The binder, an antibody Fv, covers a largely helical surface of a three-helix bundle dimerization domain-containing protein from Mycobacteriales. This surface has a hydrophobic patch bordered by charged side chains, and takes in a loop and the N-terminus.

Target sequence: MTTDEEIRQVGHVVERLVRKHPEVAREAIAAAVHDAHSHFDGCRIRDFVPLFVERRAHEQLRSGMRTIVKMSAGAAL

Starting design: VH: DVQLKQSGPGLVQPSQSLSITCTVSGFSLANYAIHWVRQSPGKGLEWLGVIASGGDTEYNAAFISRLTISKDNSKSQVFFKMNSLQANDTGIYYCGRNTYTYSIKYWGQGTSVTVSS VL: DIQMTQTTSSLSASLGDRVTISCRASQDIDDYLNWYQQKPDGTVKLLIYYADNLESGVPSRFSGSGSGTDYSLTISNLEQEDIATYFCQQSWTHLFTFGGGTKLEIK

Co-folded model of the target and the binder:
């Protein structure tokens, strides 16, 4: 997988996660994906980086979404 | 046209090595990973390993002690070698190229391997 | 490891029938599921990716459905050329795993 193709595939990860998390702002999803992408900078097998990025970002959004909801409820009080 | 063509022996004696060559066309091995998958009787399809575009490999843990995947980008060839074959290694062995959806869209024709005693 | 289970190993149907093949994952795989057709001569073809996307060149009588842990492949208007074994595969992880296969025979 070329560097250009890796970048393109990471872009598709953002679009898929936007569809899967309609309650989360696109900018937050893009930030989670970019953070996950940098986590794998040292990955030996680059061909799987988009897959690893998607799984990591998806799990972070699920955890962060639960935390955000709790923080928002607390702040409103 | 993306094609993967396989060669290698059809009949192997127990404890011998299996060697299969996957010759690709329509794309560069420098840009794509190549997977190996087999089908054995009673077990459906089983992922064996991958050689990355950059040349690094990863193997199914059950096979890592006896499986080596290598390639020659200039010849457009991927080499599969598995040592110490036994009867339960009988099956059809495939090379394949994944897509960006991590599905294997392009498959070799398969190499039927029989391990007879 | 994510285990993929196809509980029906063999299925017999008539030409023109509608057939559904099931696949269950041992955990939520979030639609990262592919379907393959293996012909009797051993050739393998991708049919469906991401649970319900039809691969280019595959007849529209094939369709995929499901979510979470439960997925299905449906063949409408069964034809003679559909004699094959059908496999599901998860791509939630890079350690791909496949279902045991469902062999389809036509009466």
């Amino acid at each position: 997988m070329t560097t250009d193709e890796e970048i393109r595939q990471v872009g598709h990860v953002v679009e898929r996660l936007v569809r899967k998390h309609p309650e989360v702002a696109r900018e937050a999803i893009a930030a989670a994906v970019h953070d996950a992408h940098s986590h794998f900078d040292g990955c030996r097998i680059r061909d799987f980086v988009p897959l690893f990025v998607e799984r990591r970002a998806h799990e972070q959004l699920r955890s962060g979404m639960r935390t955000i909801v709790k923080m928002s409820a607390g702040a409103a009080l | 046209d993306v094609q993967l063509k396989q060669s290698g022996p059809g009949l192997v004696q127990p404890s011998q090595s299996l060697s299969i060559t996957c010759t690709v066309s329509g794309f560069s091995l420098a840009n794509y990973a190549i997977h190996w998958v087999r089908q054995s009787p009673g077990k459906g399809l089983e992922w064996l390993g991958v050689i990355a575009s950059g040349g690094d490999t990863e193997y199914n843990a059950a096979f890592i002690s006896r499986l080596t995947i290598s390639k020659d980008n200039s010849k457009s060839q991927v080499f599969f070698k598995m040592n110490s074959l036994q009867a339960n290694d009988t099956g059809i062995y495939y090379c394949g190229r994944n897509t960006y959806t991590y599905s294997i869209k392009y498959w070799g024709q398969g190499t039927s391997v029989t391990v007879s005693s | 490891d994510i285990q993929m289970t196809q509980t029906t190993s063999s299925l017999s149907a008539s030409l023109g029938d509608r057939v559904t093949i099931s696949c269950r994952a041992s955990q939520d795989i979030d639609d990262y599921l592919n379907w393959y057709q293996q012909k009797p001569d051993g050739t393998v073809k991708l049919l469906i990716y991401y649970a319900d996307n039809l691969e280019s060149g595959v007849p529209s009588r094939f369709s995929g459905s499901g979510s979470g842990t439960d997925y299905s492949l449906t063949i409408s208007n069964l034809e003679q050329e559909d004699i094959a074994t059908y496999f599901c595969q998860q791509s939630w992880t890079h350690l791909f795993t496949f279902g045991g296969g469902t062999k389809l025979e036509i009466k």

H: and L: mark the binder's heavy and light chains, and unprefixed residues belong to the target. Numbering runs sequentially along each chain rather than by an antibody scheme. Nothing was measured in a laboratory: all structures and effects are computed. Each mutant is made from, and compared with, the working design, the best so far.

## Mutant 1

For H:N31W/H:A52H/L:H94M, the predicted effect on binding is strongly unfavorable. Beforehand, H:N31 in CDR-H1 makes a backbone-to-backbone hydrogen bond with M1, H:A52 in CDR-H2 rests on I45, and L:H94 in CDR-L3 lies against F48 and F52. The mutant has no reliable pose. The larger heavy-chain residues may crowd the target, but no single swap can be blamed.

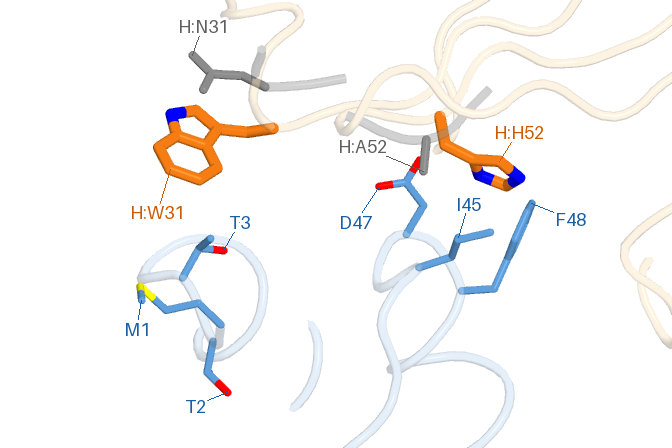
H:A52H and H:N31W near M1, I45, D47 and F48, with old side chains gray, new ones orange and target residues blue. The close-ups each come from a single predicted structure, whose polar contacts are dashed; only those that persist from model to model count as bonds in the text.

## Mutant 2

With L:T93V in place, the binder is expected to bind worse. Threonine and valine alike only graze L51 and R55 from CDR-L3, while H:Y100 gains packing against H12 and R16. The swap exchanges a hydroxyl for a methyl, but the contacts do not explain the decline.

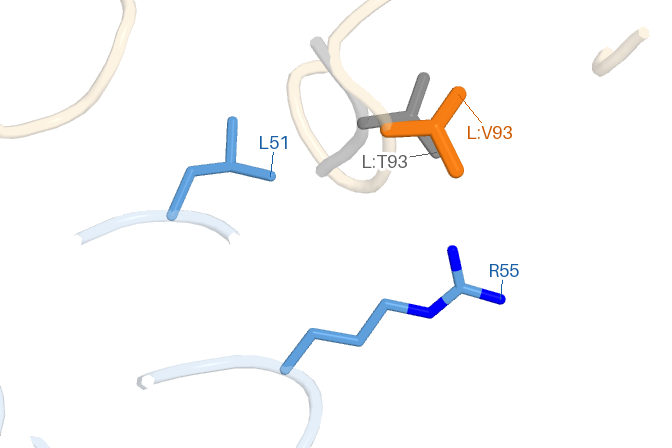
L:T93V beside L51 and R55.

## Mutant 3

Prediction places H:S53G/L:Y32V/L:Y50M far below the working design. H:S53 in CDR-H2 hydrogen-bonds to D47 and the M1 backbone. L:Y32 in CDR-L1 packs against and hydrogen-bonds to E54, as L:Y50 in CDR-L2 does with R16. Every swap removes a hydroxyl, and no dependable pose remains to separate their effects.

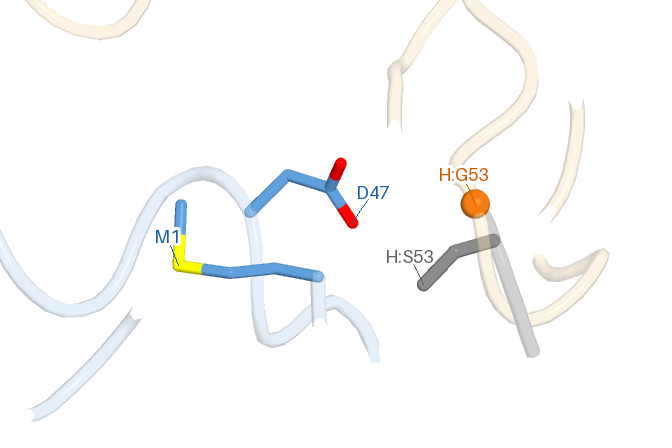
H:S53G beside M1 and D47.

## Mutant 4

The H:A52D variant is predicted to outperform the working design. Aspartate keeps alanine's contact with I45, adds packing against D47 and hydrogen-bonds to the R46 backbone. Elsewhere, H:E58 gains a salt bridge with R44, while H:A33 loses its packing and backbone hydrogen bond with D47. The new polar contacts appear to outweigh these losses and the nearby like charge of D47. H:A52D is carried forward.

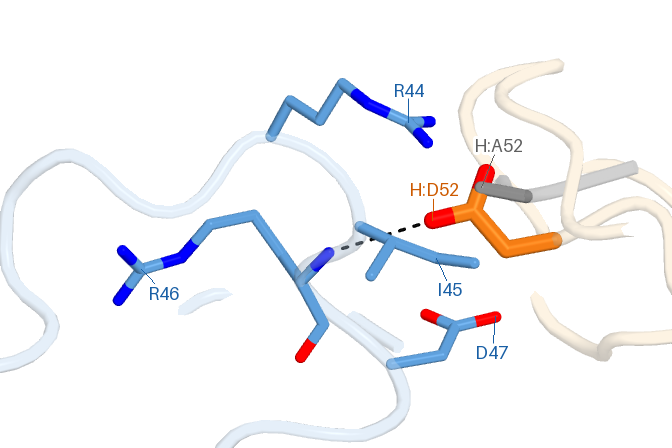
H:A52D beside R44, I45, R46 and D47.

## Mutant 5

H:S53G alone is predicted to weaken binding sharply. Serine links the M1 backbone to D47, engaging the latter through both side chain and backbone. Glycine leaves no credible pose, probably because it lacks the hydroxyl and may loosen the loop.

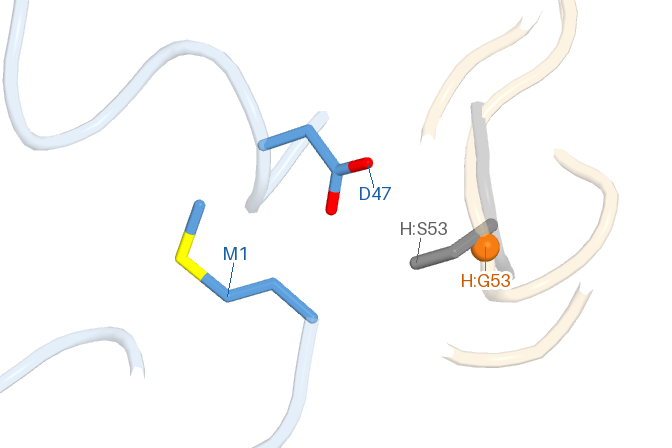
H:S53G with M1 and D47.

## Mutant 6

For H:E58Q, the computed verdict is strongly unfavorable. This CDR-H2 glutamate forms a salt bridge with R44 and leans on I45. Glutamine has nearly the same shape yet yields no reliable pose, suggesting that the charge matters here.

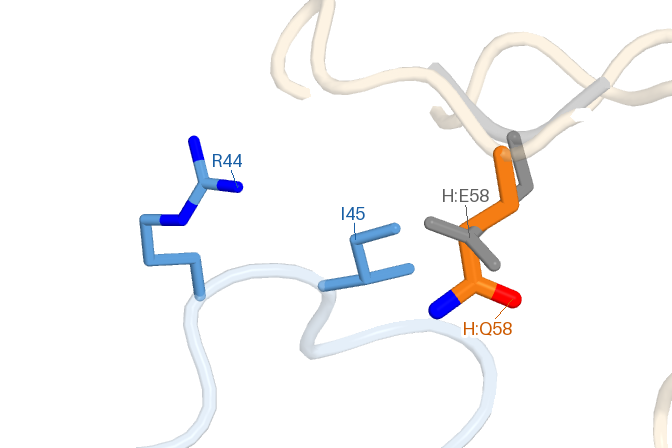
H:E58Q beside R44 and I45.

## Mutant 7

With H:A33N, the binder is expected to bind far worse. The CDR-H1 alanine now makes only glancing contact with D47 and F48, and asparagine cannot be modelled in a convincing complex. There may be no room for a larger, polar group.

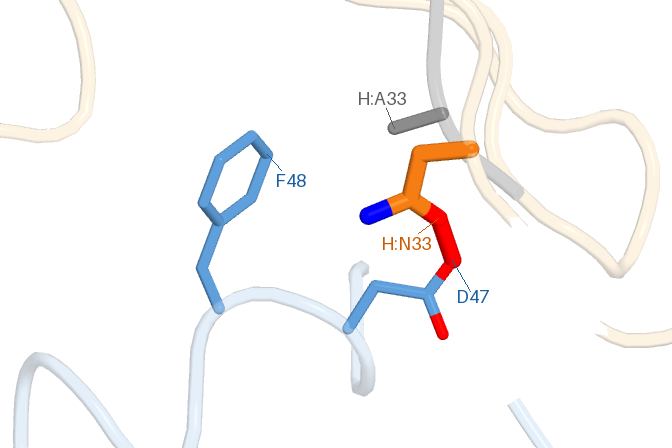
H:A33N beside D47 and F48.

## Mutant 8

Modelling puts L:H94Y well below the working design. Histidine sits against the rings of F48 and F52. Tyrosine is also aromatic but gives no trustworthy pose, perhaps because this site needs histidine's particular size and polarity.

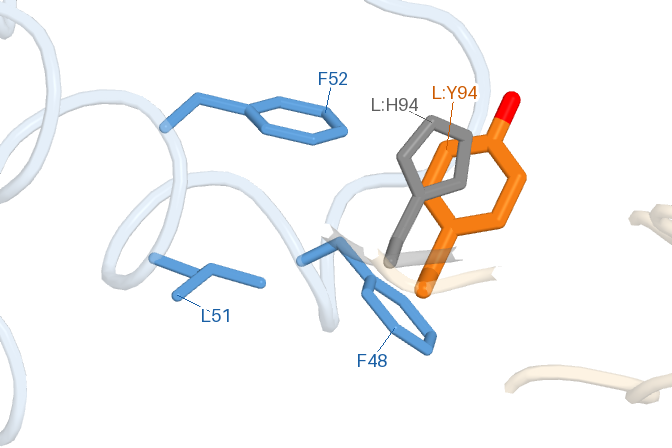
L:H94Y beside F48, L51 and F52.

## Mutant 9

The H:E58R/L:Y50W/L:W92G variant is predicted to perform worse than the working design. H:R58 keeps the I45 contact but replaces the R44 salt bridge with like charges, and H:T57 loses its backbone hydrogen bond to R44. L:W50 still lies against R16 but no longer hydrogen-bonds to it. In CDR-L3, glycine gives up tryptophan's packing on R55, H58 and E59, only brushing L51 and R55.

Meanwhile, L:D28 gains a backbone hydrogen bond to R55, and L:Y32 settles against L51 and R55. The decline is milder than with H:E58Q despite the charge reversal, so the light-chain swaps may partly compensate.

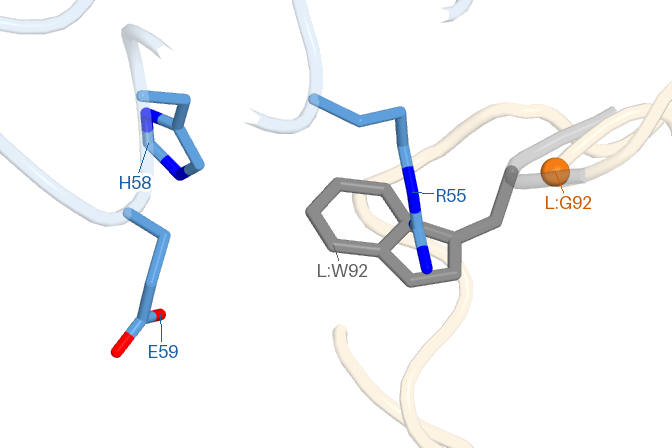
L:W92G beside R55, H58 and E59.

## Mutant 10

H:Y102F greatly weakens predicted binding. This CDR-H3 tyrosine covers F48, P50 and L51 and hydrogen-bonds to the D47 backbone. Phenylalanine lacks only the hydroxyl, yet no reliable pose is found, implying that the hydrogen bond helps seat the ring.

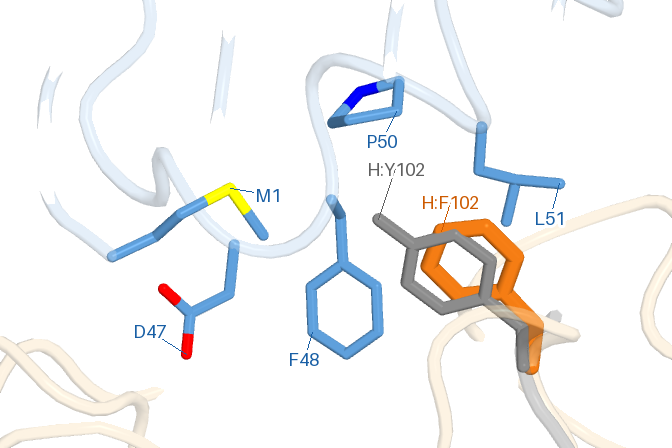
H:Y102F beside D47, F48, P50 and L51.

## Mutant 11

For H:E58I, the modelled effect is strongly unfavorable. Isoleucine preserves the packing on I45, but the R44 salt bridge disappears, as does the H:T57 backbone hydrogen bond to R44. Hydrophobic contact seems a poor substitute for these polar links.

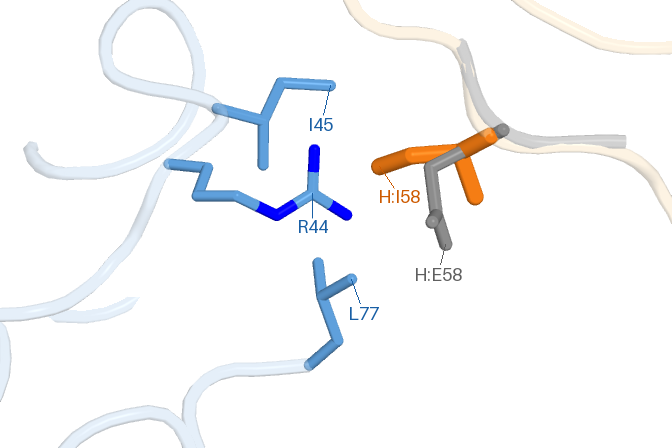
H:E58I beside R44, I45 and L77.

## Mutant 12

With H:A33Q in place, much weaker binding is expected. Replacing the methyl that skims D47 and F48 with a longer amide side chain leaves no credible pose. As with asparagine, crowding is a plausible cause.

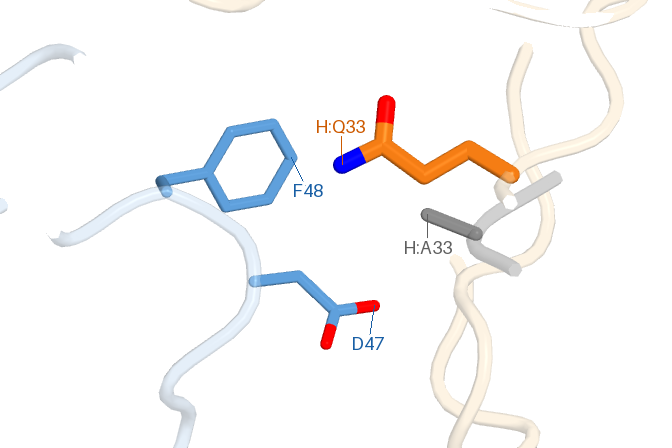
H:A33Q beside D47 and F48.

## Mutant 13

Prediction ranks H:E58L/H:Y100A/H:Y102L far below the working design. The swaps remove the charge paired with R44, the CDR-H3 ring lying on M1, E5 and Q9, and the tyrosine that joins D47 to the hydrophobic patch. No dependable pose emerges. Single swaps at H:E58 and H:Y102 are already damaging, so the role of H:Y100 stays unresolved.

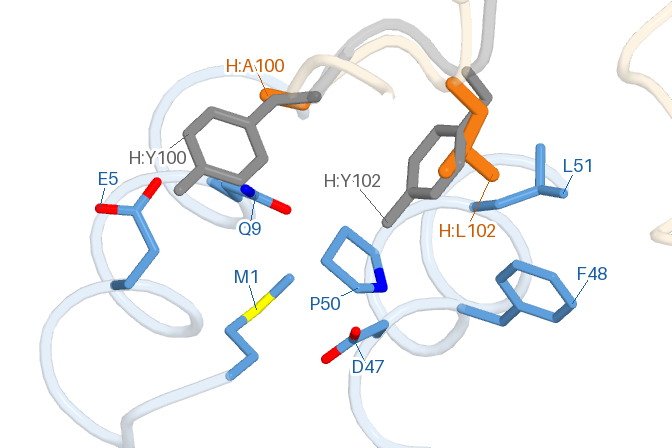
H:Y102L and H:Y100A near M1, E5, Q9, D47, F48, P50 and L51.

## Mutant 14

The H:S53N variant is predicted to perform far worse than the working design. Asparagine can form hydrogen bonds, but gives no convincing complex. Together with the glycine result, this suggests that bridging M1 and D47 takes serine's short reach and hydroxyl.

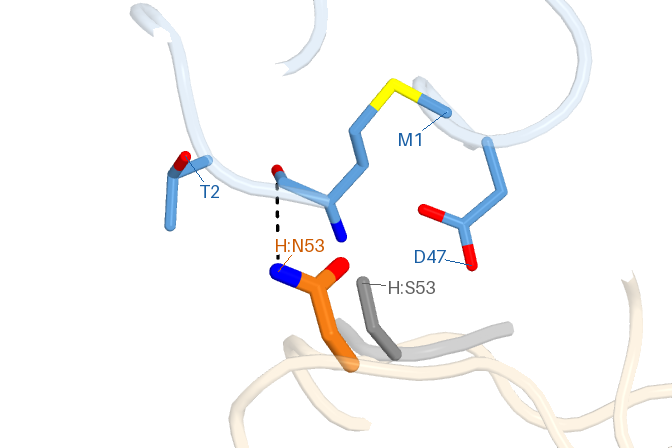
H:S53N beside M1, T2 and D47.

## Mutant 15

H:S53L/H:D56Q/H:Y100G is predicted to weaken binding severely. Leucine removes the hydroxyl by M1 and D47, and glycine removes the ring on M1, E5 and Q9. Glutamine neutralizes a CDR-H2 aspartate that packs against R44 and I45 and forms a salt bridge with R44. No reliable pose results, and the sensitivity of H:S53 could alone account for that.

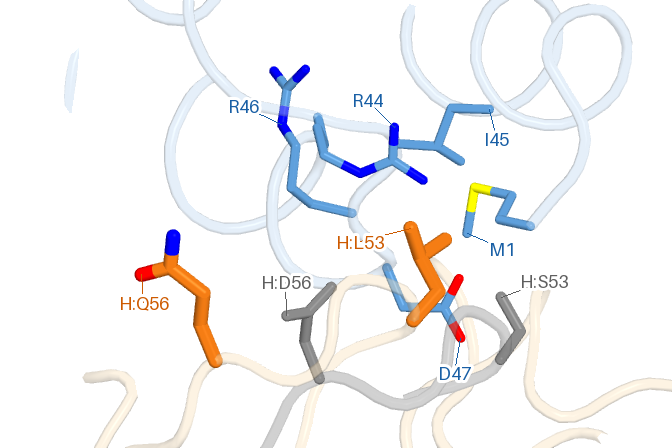
H:S53L and H:D56Q near M1, R44, I45, R46 and D47.

## Mutant 16

For H:D52E, the computed verdict is strongly unfavorable. Aspartate fits against I45 and D47 while hydrogen-bonding to the R46 backbone. Glutamate keeps the charge but has no trustworthy pose. Its extra methylene may overshoot the backbone or push the carboxylate toward D47.

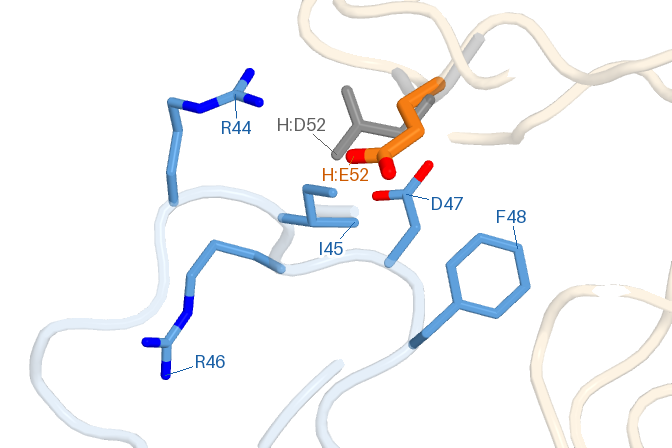
H:D52E beside R44, I45, R46, D47 and F48.

## Mutant 17

With L:Y32H in place, the binder is expected to bind better. Histidine retains tyrosine's packing and hydrogen bond with E54, while L:W92 loses contact with E59. The smaller ring may suit this acidic neighbor, though the contacts do not explain the gain. L:Y32H is carried forward.

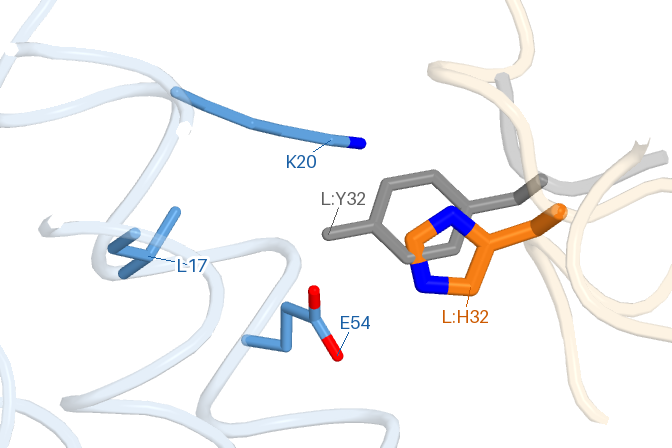
L:Y32H beside L17, K20 and E54.

## Mutant 18

Modelling places H:N31S/L:D31S/L:W92G above the working design. H:S31 keeps the backbone hydrogen bond with M1. L:S31 in CDR-L1 surrenders aspartate's packing and salt bridge with K20, now scarcely reaching it. L:G92 loses tryptophan's packing on R55 and H58 but retains a backbone hydrogen bond to R55.

R55 also gains a salt bridge with L:D30 and a hydrogen bond with the L:D28 backbone, while L:H32 loses its E54 hydrogen bond and gains packing on L51. Removing the bulky tryptophan may let CDR-L1 approach R55, since the L:D28 bond also appears in mutant 9. None of the swaps is tested alone, however, and all three are carried forward.

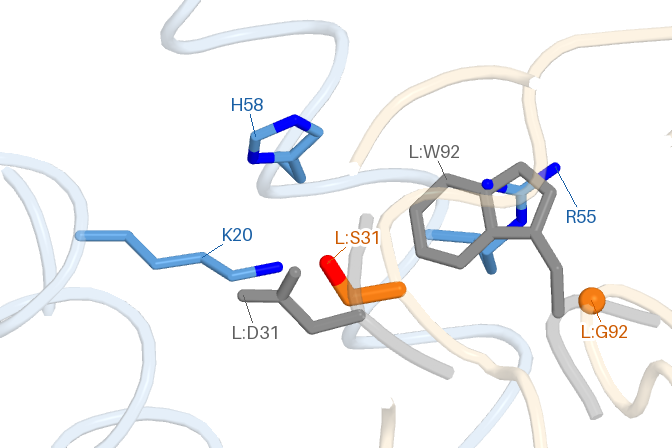
L:W92G and L:D31S near K20, R55 and H58.

## Final design and target preferences

The best design overall is mutant 18, carrying H:N31S/H:A52D/L:D31S/L:Y32H/L:W92G. It has a confidently modelled interface and is predicted to bind far better than the starting design.

Final sequence: VH: DVQLKQSGPGLVQPSQSLSITCTVSGFSLASYAIHWVRQSPGKGLEWLGVIDSGGDTEYNAAFISRLTISKDNSKSQVFFKMNSLQANDTGIYYCGRNTYTYSIKYWGQGTSVTVSS VL: DIQMTQTTSSLSASLGDRVTISCRASQDIDSHLNWYQQKPDGTVKLLIYYADNLESGVPSRFSGSGSGTDYSLTISNLEQEDIATYFCQQSGTHLFTFGGGTKLEIK

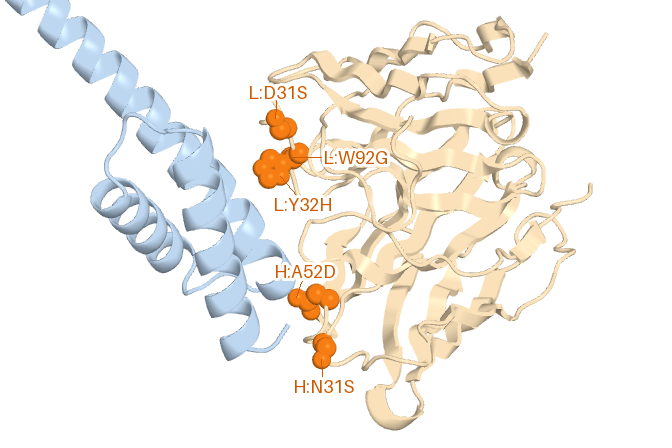
The whole final complex, with the target pale blue, the binder pale orange and side chains that differ from the start as orange spheres.

The predictions favor short, precisely placed side chains around M1 and the stretch from R44 to D47: aspartate at H:52 for the R46 backbone, serine at H:53 for M1 and D47, and alanine at H:33. They also favor acidic residues near R44. H:D56 supplies the final salt bridge, and every mutant replacing H:E58 fares worse, although that glutamate ends up only packing on I45.

On the hydrophobic patch around F48, L51 and F52, the preferred residues are rings with polar groups, namely tyrosine at H:102 and histidine at L:94, supported by H:H35, H:V50 and L:F96. Along the charged rim, the predictions favor histidine at L:32 against E54. The best model also has L:Y50 engaging R16, K20 and E54, and aspartates at L:28 and L:30 pairing with R62 and R55. Small residues at H:31, L:31 and L:92 are supported only as a set.

The predictions argue against enlarging H:A33, H:S53 or L:H94, lengthening H:D52, neutralizing H:E58, and removing the hydroxyl of H:S53, H:Y102 or, less severely, L:T93. Against this surface, even conservative swaps can carry a large predicted cost.